The target is a bacterial YlxR domain-containing protein, and the sequence used here may represent just one domain of it. The site lies mainly along its acid-rich C-terminal helix and the tail beyond, with nearby residues from a strand and another helix. The binder is an antibody Fv, made of a heavy-chain and a light-chain variable domain.

Target sequence: MAKLDHAQTAKKRRPRTCVGCGEESPKRELLRVVRGTDGAVRYDSTGKANGRGAYVCARRQCVEAAKKKKSFSRALKAEVPDDLFDALLERCCEDG

Starting design: VH: EVTLKESGPALVKPTQTLTLTCTFSGFPLTSPTMAIGWIRQPPGKALEWLANIFADDEKRYNPSLKNRLTISKDTSKNQVVLTMTNMDPVDTATYYCARLLSRVFDVWGQGTMVTVSS VL: DIQMTQSPSSLSASVGDRVTITCLASEDISNKLAWYQQKPGKAPKLLIYAASNLQSGVPSRFSGSGSGTDYTLTISSLQPEDFATYYCQQTYSRYRTFGGGTKVEIK

Computed backbone of the complex, before any changes:
């Protein structure tokens, strides 16, 4: 018999997907972008900021793909400031 | 008006640790695209990037020097500190701090000359 | 590391000349390139960002162009105050690298 608890556990089990390359649960570092409660979209260095989040691998090609495909705008349903991608590129790993 | 100024010793002996301070004013270090960086220039030679420290305390180091460099900040004093260990005469250079904004160094300090000799 | 090869290393030109300086990156840097001007005894000054965007306060005779690995700084009509050394810098990698510089001398 299904219980109301499944909604709670389903959220804890949802894998993180890179909005650049589309890889589910990638092993490389992910960068989080959040739409805050104020509606502003920003890089979340803590990983814990409140709001709707989306993720991209910490590598240049994934950040550039997410920019080209407008992936964060679609995922967060908000306008994305142009300088977001500059912030993300600063956090990319070179040999990842 | 945005300004940055480097301070530290003009003369350092080989093997000693160099500590440089960048004091900045005219802007808060708050944007995730904003950092303070350090760049050096040996006399008559090209510019060499050393390190960046971001508003969120993330740090990036020149990989050829990473074991010798430490960068830190004190936002209450508008200061960034660079420490470079095991100084050698080849490290003689003018050291600049500069504001990194949106991936480029848009405002620079005047520089401070550091000579490393016995 | 992304290596930046700048050419020529020096040049001499007359006031009014068109001057072109080239910067080659060892890999595609997606227009993430800056140009700086440095006068003797002074700190560098930002001229161009993102390959082609003129920094505020920089005279319009300066322009940047290029894509991929090949980038160019152009001074359309050289002025006496343009005597300086020019550096390119890739801004694609978190590990910044500069070109070797181009010294522009006025005849």

All structures and effects on binding described here come from computation, not experiment. Residues are numbered sequentially along each chain, not by an antibody numbering scheme. Each variant is made from, and compared with, the best design so far, called the template.

## Variant 1: light-chain Y92F

Light-chain Y92F, in CDR-L3, ranks far lower than the starting design, which remains the template. Light-chain Tyr92 rests against target Arg60. Phenylalanine keeps the ring and gives up only the hydroxyl, yet the antibody can no longer be placed reliably on the target. The packing contact alone does not explain so large a drop.

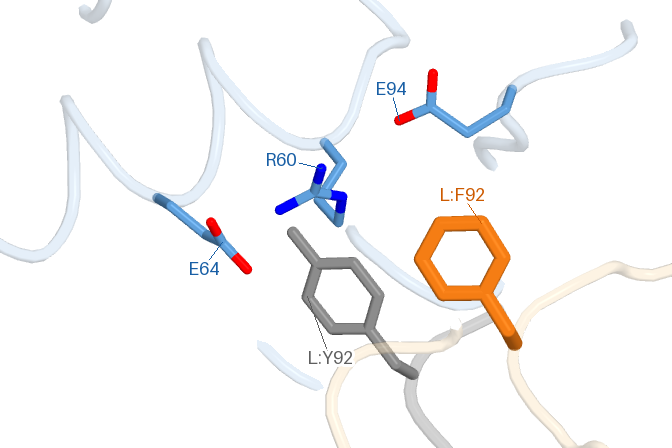
Light-chain Y92F, with the old side chain in gray, the new one in orange, and target Arg60, Glu64 and Glu94 in blue. The close-ups each come from a single predicted structure, whose polar contacts are dashed; only those that persist from model to model count as bonds in the text.

## Variant 2: heavy-chain R103Y

With R103Y in CDR-H3 of the heavy chain, the antibody is expected to be a much weaker binder, and the substitution is dropped. Heavy-chain Arg103 lies along target Asp86, Leu89 and Glu90, forming a salt bridge with the last. Tyrosine removes that charge pairing and brings a rigid ring with a polar tip. With no dependable model of the complex, it is unclear which difference matters.

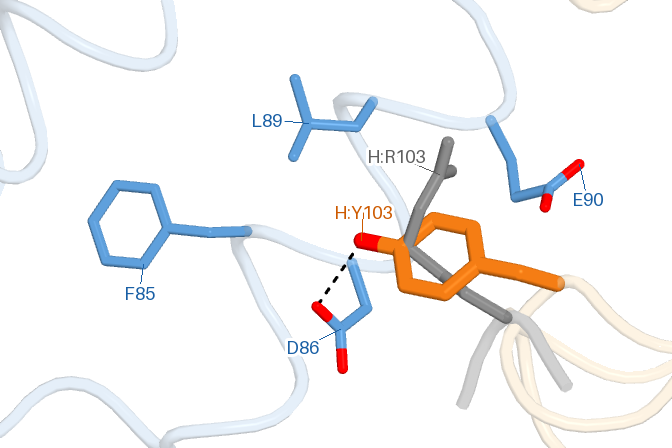
Heavy-chain R103Y beside target Phe85, Asp86, Leu89 and Glu90.

## Variant 3: light-chain K32Y

Light-chain K32Y, in CDR-L1, ranks higher and becomes the template. The lysine only grazes target Glu64 and Leu89, whereas tyrosine hydrogen-bonds to Glu64 and packs against Leu89. A broad ring probably covers this partly hydrophobic patch better than a flexible, charged chain. The gain comes even though heavy-chain Glu58 loses its packing and salt bridge with target Arg91.

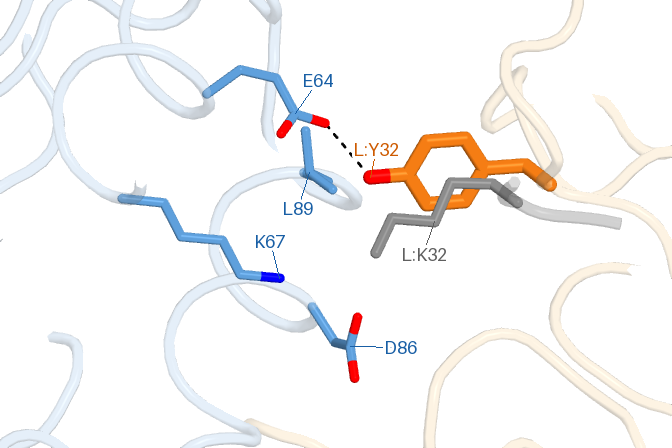
Light-chain K32Y with target Glu64, Lys67, Asp86 and Leu89.

## Variant 4: light-chain Y92R

A much weaker binder is expected from light-chain Y92R, so the template stands. The tyrosine ring that lies against target Arg60 gives way to another arginine, and no trustworthy binding arrangement emerges. Repulsion between the positive charges may contribute, although the result with neutral phenylalanine suggests a more specific need for tyrosine.

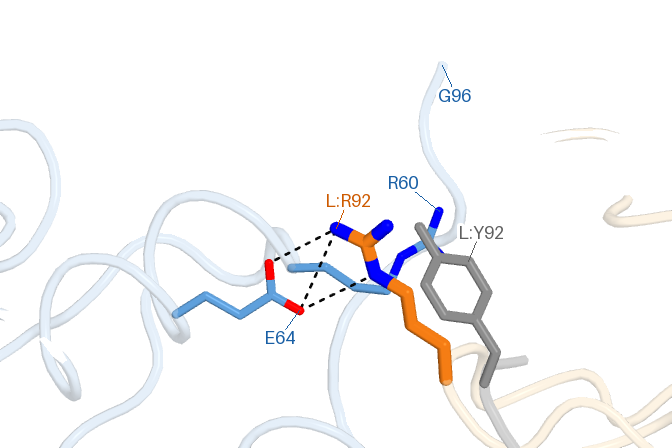
Light-chain Y92R with target Arg60, Glu64 and Gly96.

## Variant 5: heavy-chain P32D

Heavy-chain P32D, in CDR-H1, ranks about level with the template and is not kept. Proline and aspartate both hydrogen-bond to target Arg91 through their backbone, which may be why the side chain matters little. Several light-chain contacts rearrange, including a new salt bridge from light-chain Glu27 to target Arg60, with no net benefit.

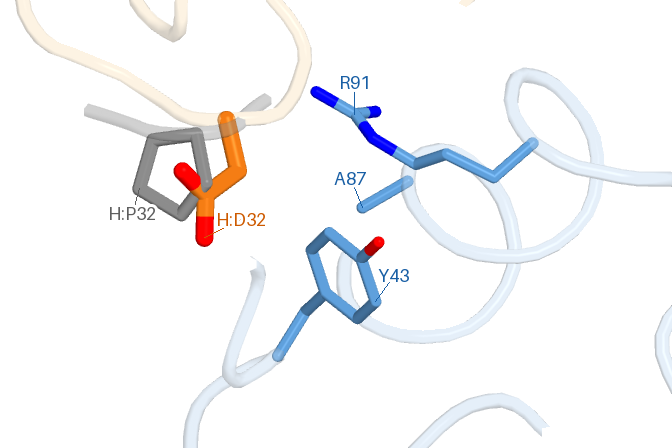
Heavy-chain P32D alongside target Tyr43, Ala87 and Arg91.

## Variant 6: light-chain R96H

The variant carrying light-chain R96H, in CDR-L3, ranks far lower and is discarded. Light-chain Arg96 forms a salt bridge with target Glu90 on the helix. Histidine is shorter and mostly uncharged at neutral pH, so it probably cannot maintain that pairing. The modelled complex becomes too uncertain to assign new contacts.

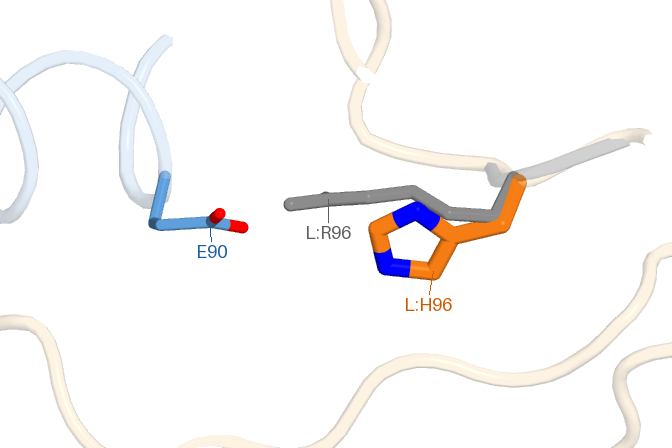
Light-chain R96H laid onto the template's pose, with target Glu90.

## Variant 7: light-chain Y32F

On this template, light-chain Y32F is expected to give a much weaker binder, and tyrosine stays. Light-chain Tyr32 hydrogen-bonds to target Glu64 and leans on target Leu89. Phenylalanine could supply the packing but not the hydrogen bond, and the variant has no reliable docking position. The hydroxyl appears important while the antibody sits in this orientation.

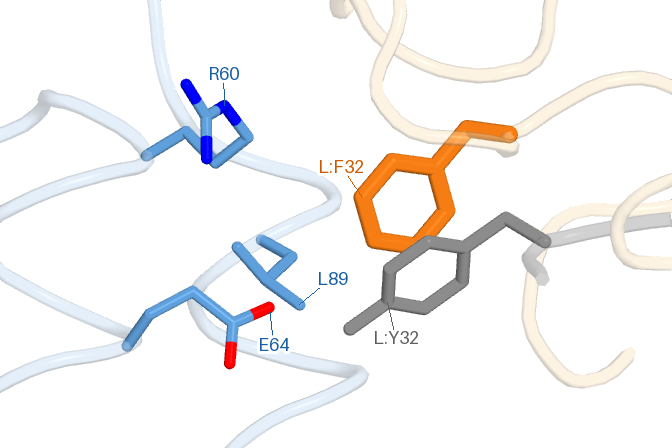
Light-chain Y32F with target Arg60, Glu64 and Leu89.

## Variant 8: heavy-chain R103F

Heavy-chain R103F ranks far higher and takes over as the template. Arginine's salt bridge to target Glu90 disappears, and the phenyl ring packs across target Asp86, Leu89 and Glu90. Despite the surrounding charge, the leucine and the carbon portions of the acidic side chains plausibly make a good seat for a nonpolar ring.

The antibody also shifts on the target. Heavy-chain Asp56 and Glu58 gain hydrogen bonds to target Ser45 and Tyr43, respectively, and heavy-chain Pro32 meets target Ala87. Meanwhile, heavy-chain Thr33 leaves target Asp83, and heavy-chain Arg60 loses its hydrogen bond to the backbone of target Glu90. The contrast with R103Y suggests that a hydroxyl is unwelcome here, though tyrosine was tried on an earlier template.

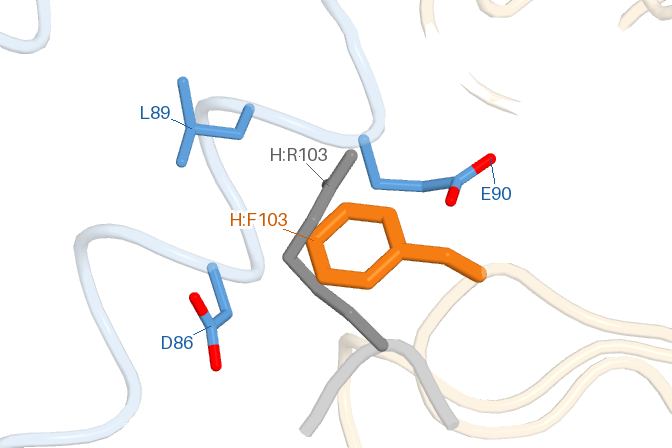
Heavy-chain R103F beside target Asp86, Leu89 and Glu90.

## Variant 9: heavy-chain R60W

Heavy-chain R60W, in CDR-H2, is expected to make a weaker binder and is set aside. The arginine has only glancing contact with target Glu29, Tyr43 and Arg91. Tryptophan packs against target Glu90 and Arg91, but light-chain Arg94 loses its packing with target Cys92. The bulky indole may gain local contact at the expense of the fit nearby.

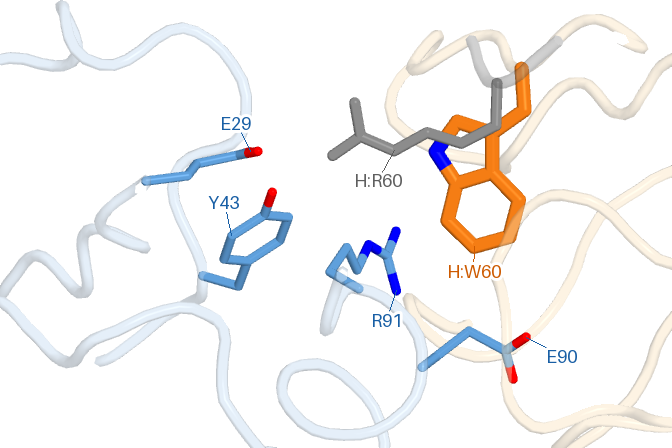
Heavy-chain R60W with target Glu29, Tyr43, Glu90 and Arg91.

## Variant 10: light-chain Y32F

Tried again on the current template, light-chain Y32F ranks higher and is carried forward. Since the antibody shifted, light-chain Tyr32 has been packing against and hydrogen-bonding to target Arg60, in place of Glu64 and Leu89. Phenylalanine retains the packing alone.

The hydrogen bond to arginine may not repay the cost of stripping water from the hydroxyl. The same substitution thus has opposite outcomes on two templates, a good reason to revisit a position after its neighbours change.

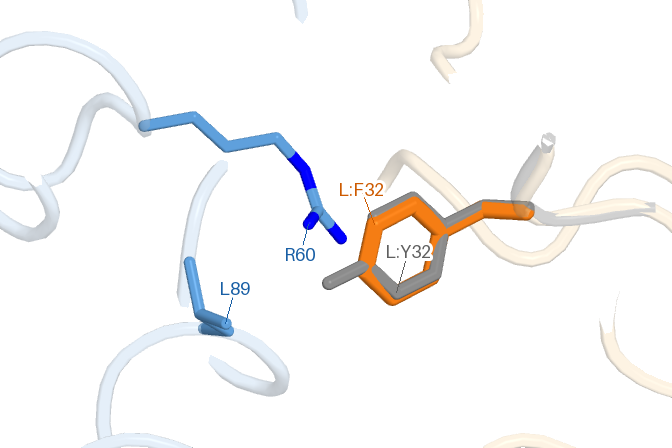
Light-chain Y32F with target Arg60 and Leu89.

## Variant 11: light-chain T91R

Light-chain T91R, in CDR-L3, ranks far lower, leaving the template unchanged. The small threonine just brushes target Arg60, and with arginine in its place no convincing complex is predicted. A long, positive side chain may crowd this part of the interface or repel the target's arginine.

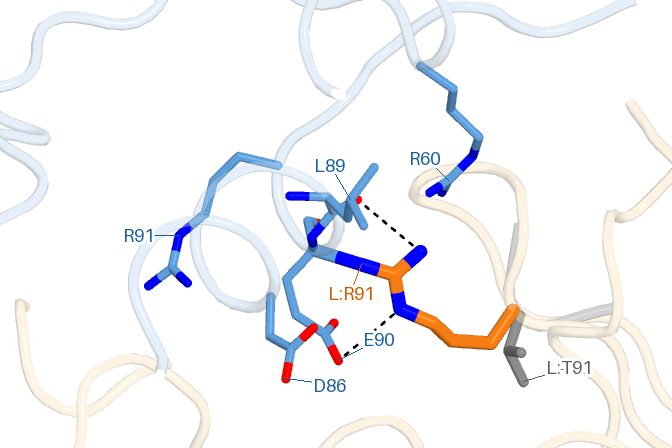
Light-chain T91R among target Arg60, Asp86, Leu89, Glu90 and Arg91.

## Variant 12: heavy-chain F103T

The heavy-chain F103T variant is expected to be a much weaker binder, so phenylalanine is retained. Its ring spans target Asp86, Leu89 and Glu90, a surface that short, polar threonine probably cannot cover. Without the ring, the antibody's placement on the target becomes uncertain.

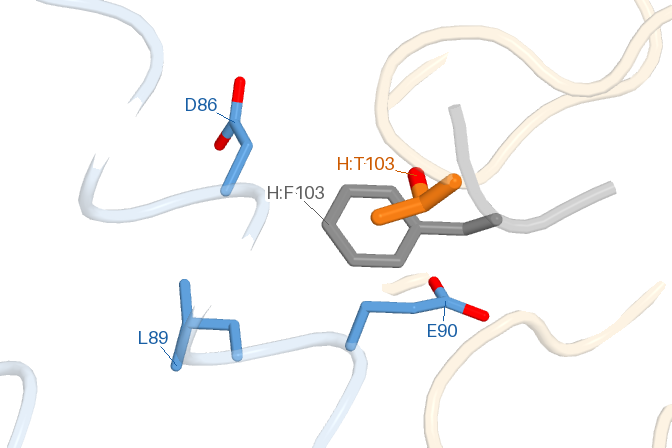
Heavy-chain F103T beside target Asp86, Leu89 and Glu90.

## Variant 13: heavy-chain R60F

A stronger binder is expected from heavy-chain R60F, which becomes the template. Before the substitution, heavy-chain Arg60 forms a salt bridge with target Glu29. Phenylalanine trades this for packing against target Arg91. In addition, heavy-chain Asp56 gains a salt bridge to that arginine, and the backbone of heavy-chain Phe103 gains a hydrogen bond to target Glu90.

Removing a positive charge near target Arg91 may help, but tryptophan also did that and ranked lower on an earlier template. The smaller ring probably fits the space better.

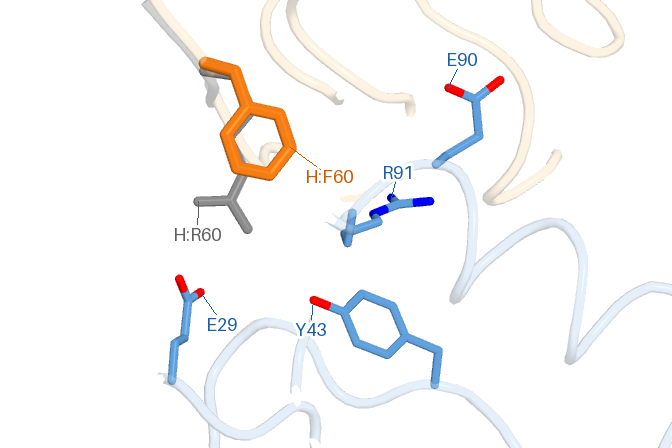
Heavy-chain R60F with target Glu29, Tyr43, Glu90 and Arg91.

## Variant 14: light-chain S93N

Light-chain S93N, in CDR-L3, ranks lower and is not adopted. Serine hydrogen-bonds to target Glu94, while asparagine merely skims target Glu90, Cys92, Cys93 and Glu94. Light-chain Thr91 also loses its backbone hydrogen bond to target Arg60, and light-chain Arg94 its packing with target Cys92. The amide seems to unsettle the loop's fit along the tail.

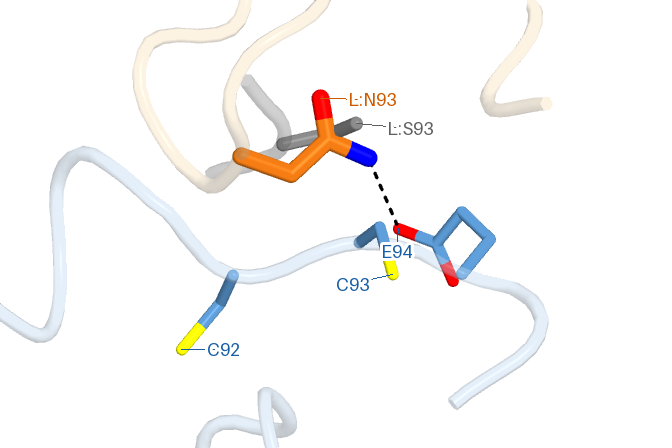
Light-chain S93N alongside target Cys92, Cys93 and Glu94.

## Variant 15: heavy-chain E58T

With heavy-chain E58T, in CDR-H2, the antibody is expected to be a weaker binder, and glutamate stays. Heavy-chain Glu58 hydrogen-bonds to target Tyr43, lies against that residue and target Ser45, and forms a salt bridge with target Arg91. Threonine only packs against the arginine, presumably lacking the reach and charge to link strand and helix.

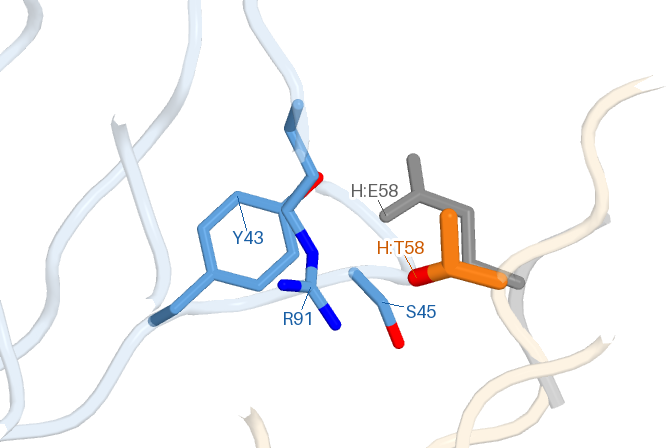
Heavy-chain E58T with target Tyr43, Ser45 and Arg91.

## Variant 16: light-chain S93D

Light-chain S93D leaves the ranking essentially unchanged, so the template keeps serine. In place of serine's hydrogen bond to target Glu94, aspartate bonds to that residue's backbone and packs against target Cys93. Elsewhere, light-chain Ile2 loses contact with target Glu94, while light-chain Glu27 escapes the like charge of target Asp95. These gains and losses appear to cancel.

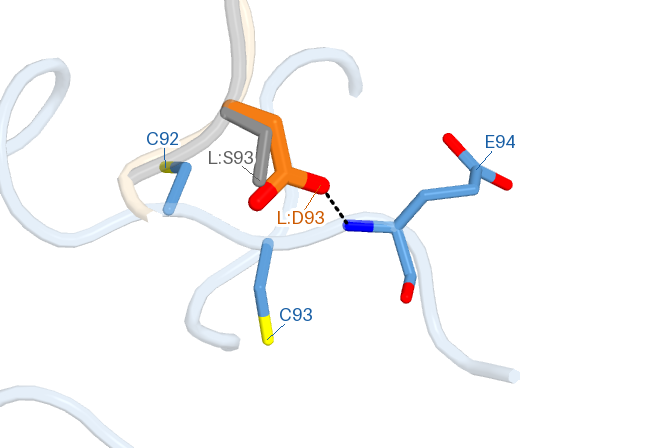
Light-chain S93D alongside target Cys92, Cys93 and Glu94.

## Variant 17: heavy-chain D56R

Heavy-chain D56R, in CDR-H2, ranks far lower and is rejected. The aspartate hydrogen-bonds to target Ser45 and pairs with the positive charge of target Arg91. Arginine reverses the charge and adds bulk, probably turning attraction into repulsion, and the prediction yields no credible bound arrangement.

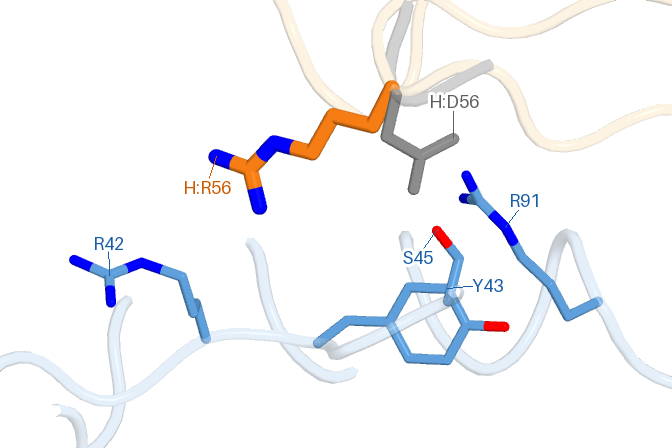
Heavy-chain D56R laid onto the template's pose, with target Arg42, Tyr43, Ser45 and Arg91.

## Variant 18: heavy-chain E58Y

Heavy-chain E58Y is expected to produce a much weaker binder, and the template holds. Tyrosine rests against target Arg91 but gives up glutamate's salt bridge and its contacts with target Tyr43 and Ser45. Heavy-chain Phe54 and Phe60 both lose their packing with target Arg91, and heavy-chain Phe103 loses its backbone hydrogen bond to target Glu90. The new ring may displace its aromatic neighbours, which would explain why it costs more than threonine.

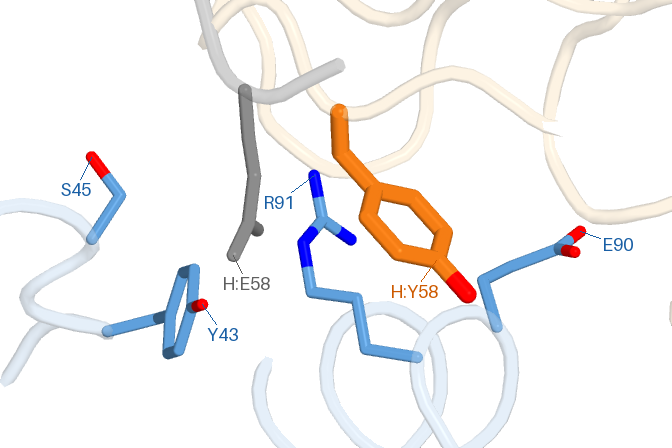
Heavy-chain E58Y with target Tyr43, Ser45, Glu90 and Arg91.

## The final design

The best design overall is variant 13, which combines heavy-chain R60F+R103F with light-chain K32F, reached by way of tyrosine. It ranks far higher than the starting design, and its interface is predicted with confidence.

Final design: VH: EVTLKESGPALVKPTQTLTLTCTFSGFPLTSPTMAIGWIRQPPGKALEWLANIFADDEKFYNPSLKNRLTISKDTSKNQVVLTMTNMDPVDTATYYCARLLSFVFDVWGQGTMVTVSS VL: DIQMTQSPSSLSASVGDRVTITCLASEDISNFLAWYQQKPGKAPKLLIYAASNLQSGVPSRFSGSGSGTDYTLTISSLQPEDFATYYCQQTYSRYRTFGGGTKVEIK

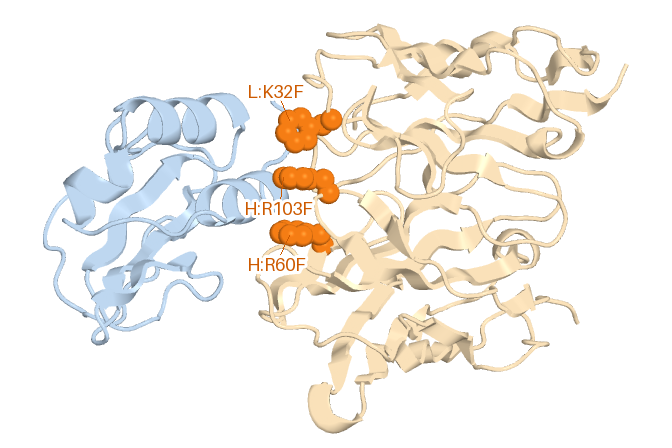
The whole final complex, with the target in pale blue, the binder in pale orange, and side chains that differ from the start as orange spheres.

## What this target wants from a binder

The predictions favor a mix of nonpolar rings and well-placed charges around target Glu90 and Arg91. Phenylalanine at heavy-chain position 103 covers target Asp86, Leu89 and Glu90, while light-chain Arg96 supplies the salt bridge to that glutamate. Target Arg91 is best served by rings at heavy-chain positions 54 and 60, together with acidic heavy-chain Asp56 and Glu58, which also reach target Ser45 and Tyr43.

Around target Arg60, the favored residues are light-chain Phe32 and Tyr92, with compact Thr91 alongside. Whether light-chain position 32 prefers tyrosine or phenylalanine appears to depend on how the antibody sits. Along the target's tail, light-chain Arg94 and Tyr95 provide contact, and light-chain position 93 accepts serine or aspartate better than asparagine.

The predictions disfavor arginine at light-chain positions 91 and 92 or heavy-chain position 56, all near target arginines. They also argue against giving up the charge of light-chain Arg96 or heavy-chain Glu58. Rings need choosing with care: on the heavy chain, avoid tryptophan at position 60, tyrosine at position 58, and either tyrosine or a small polar residue such as threonine at position 103.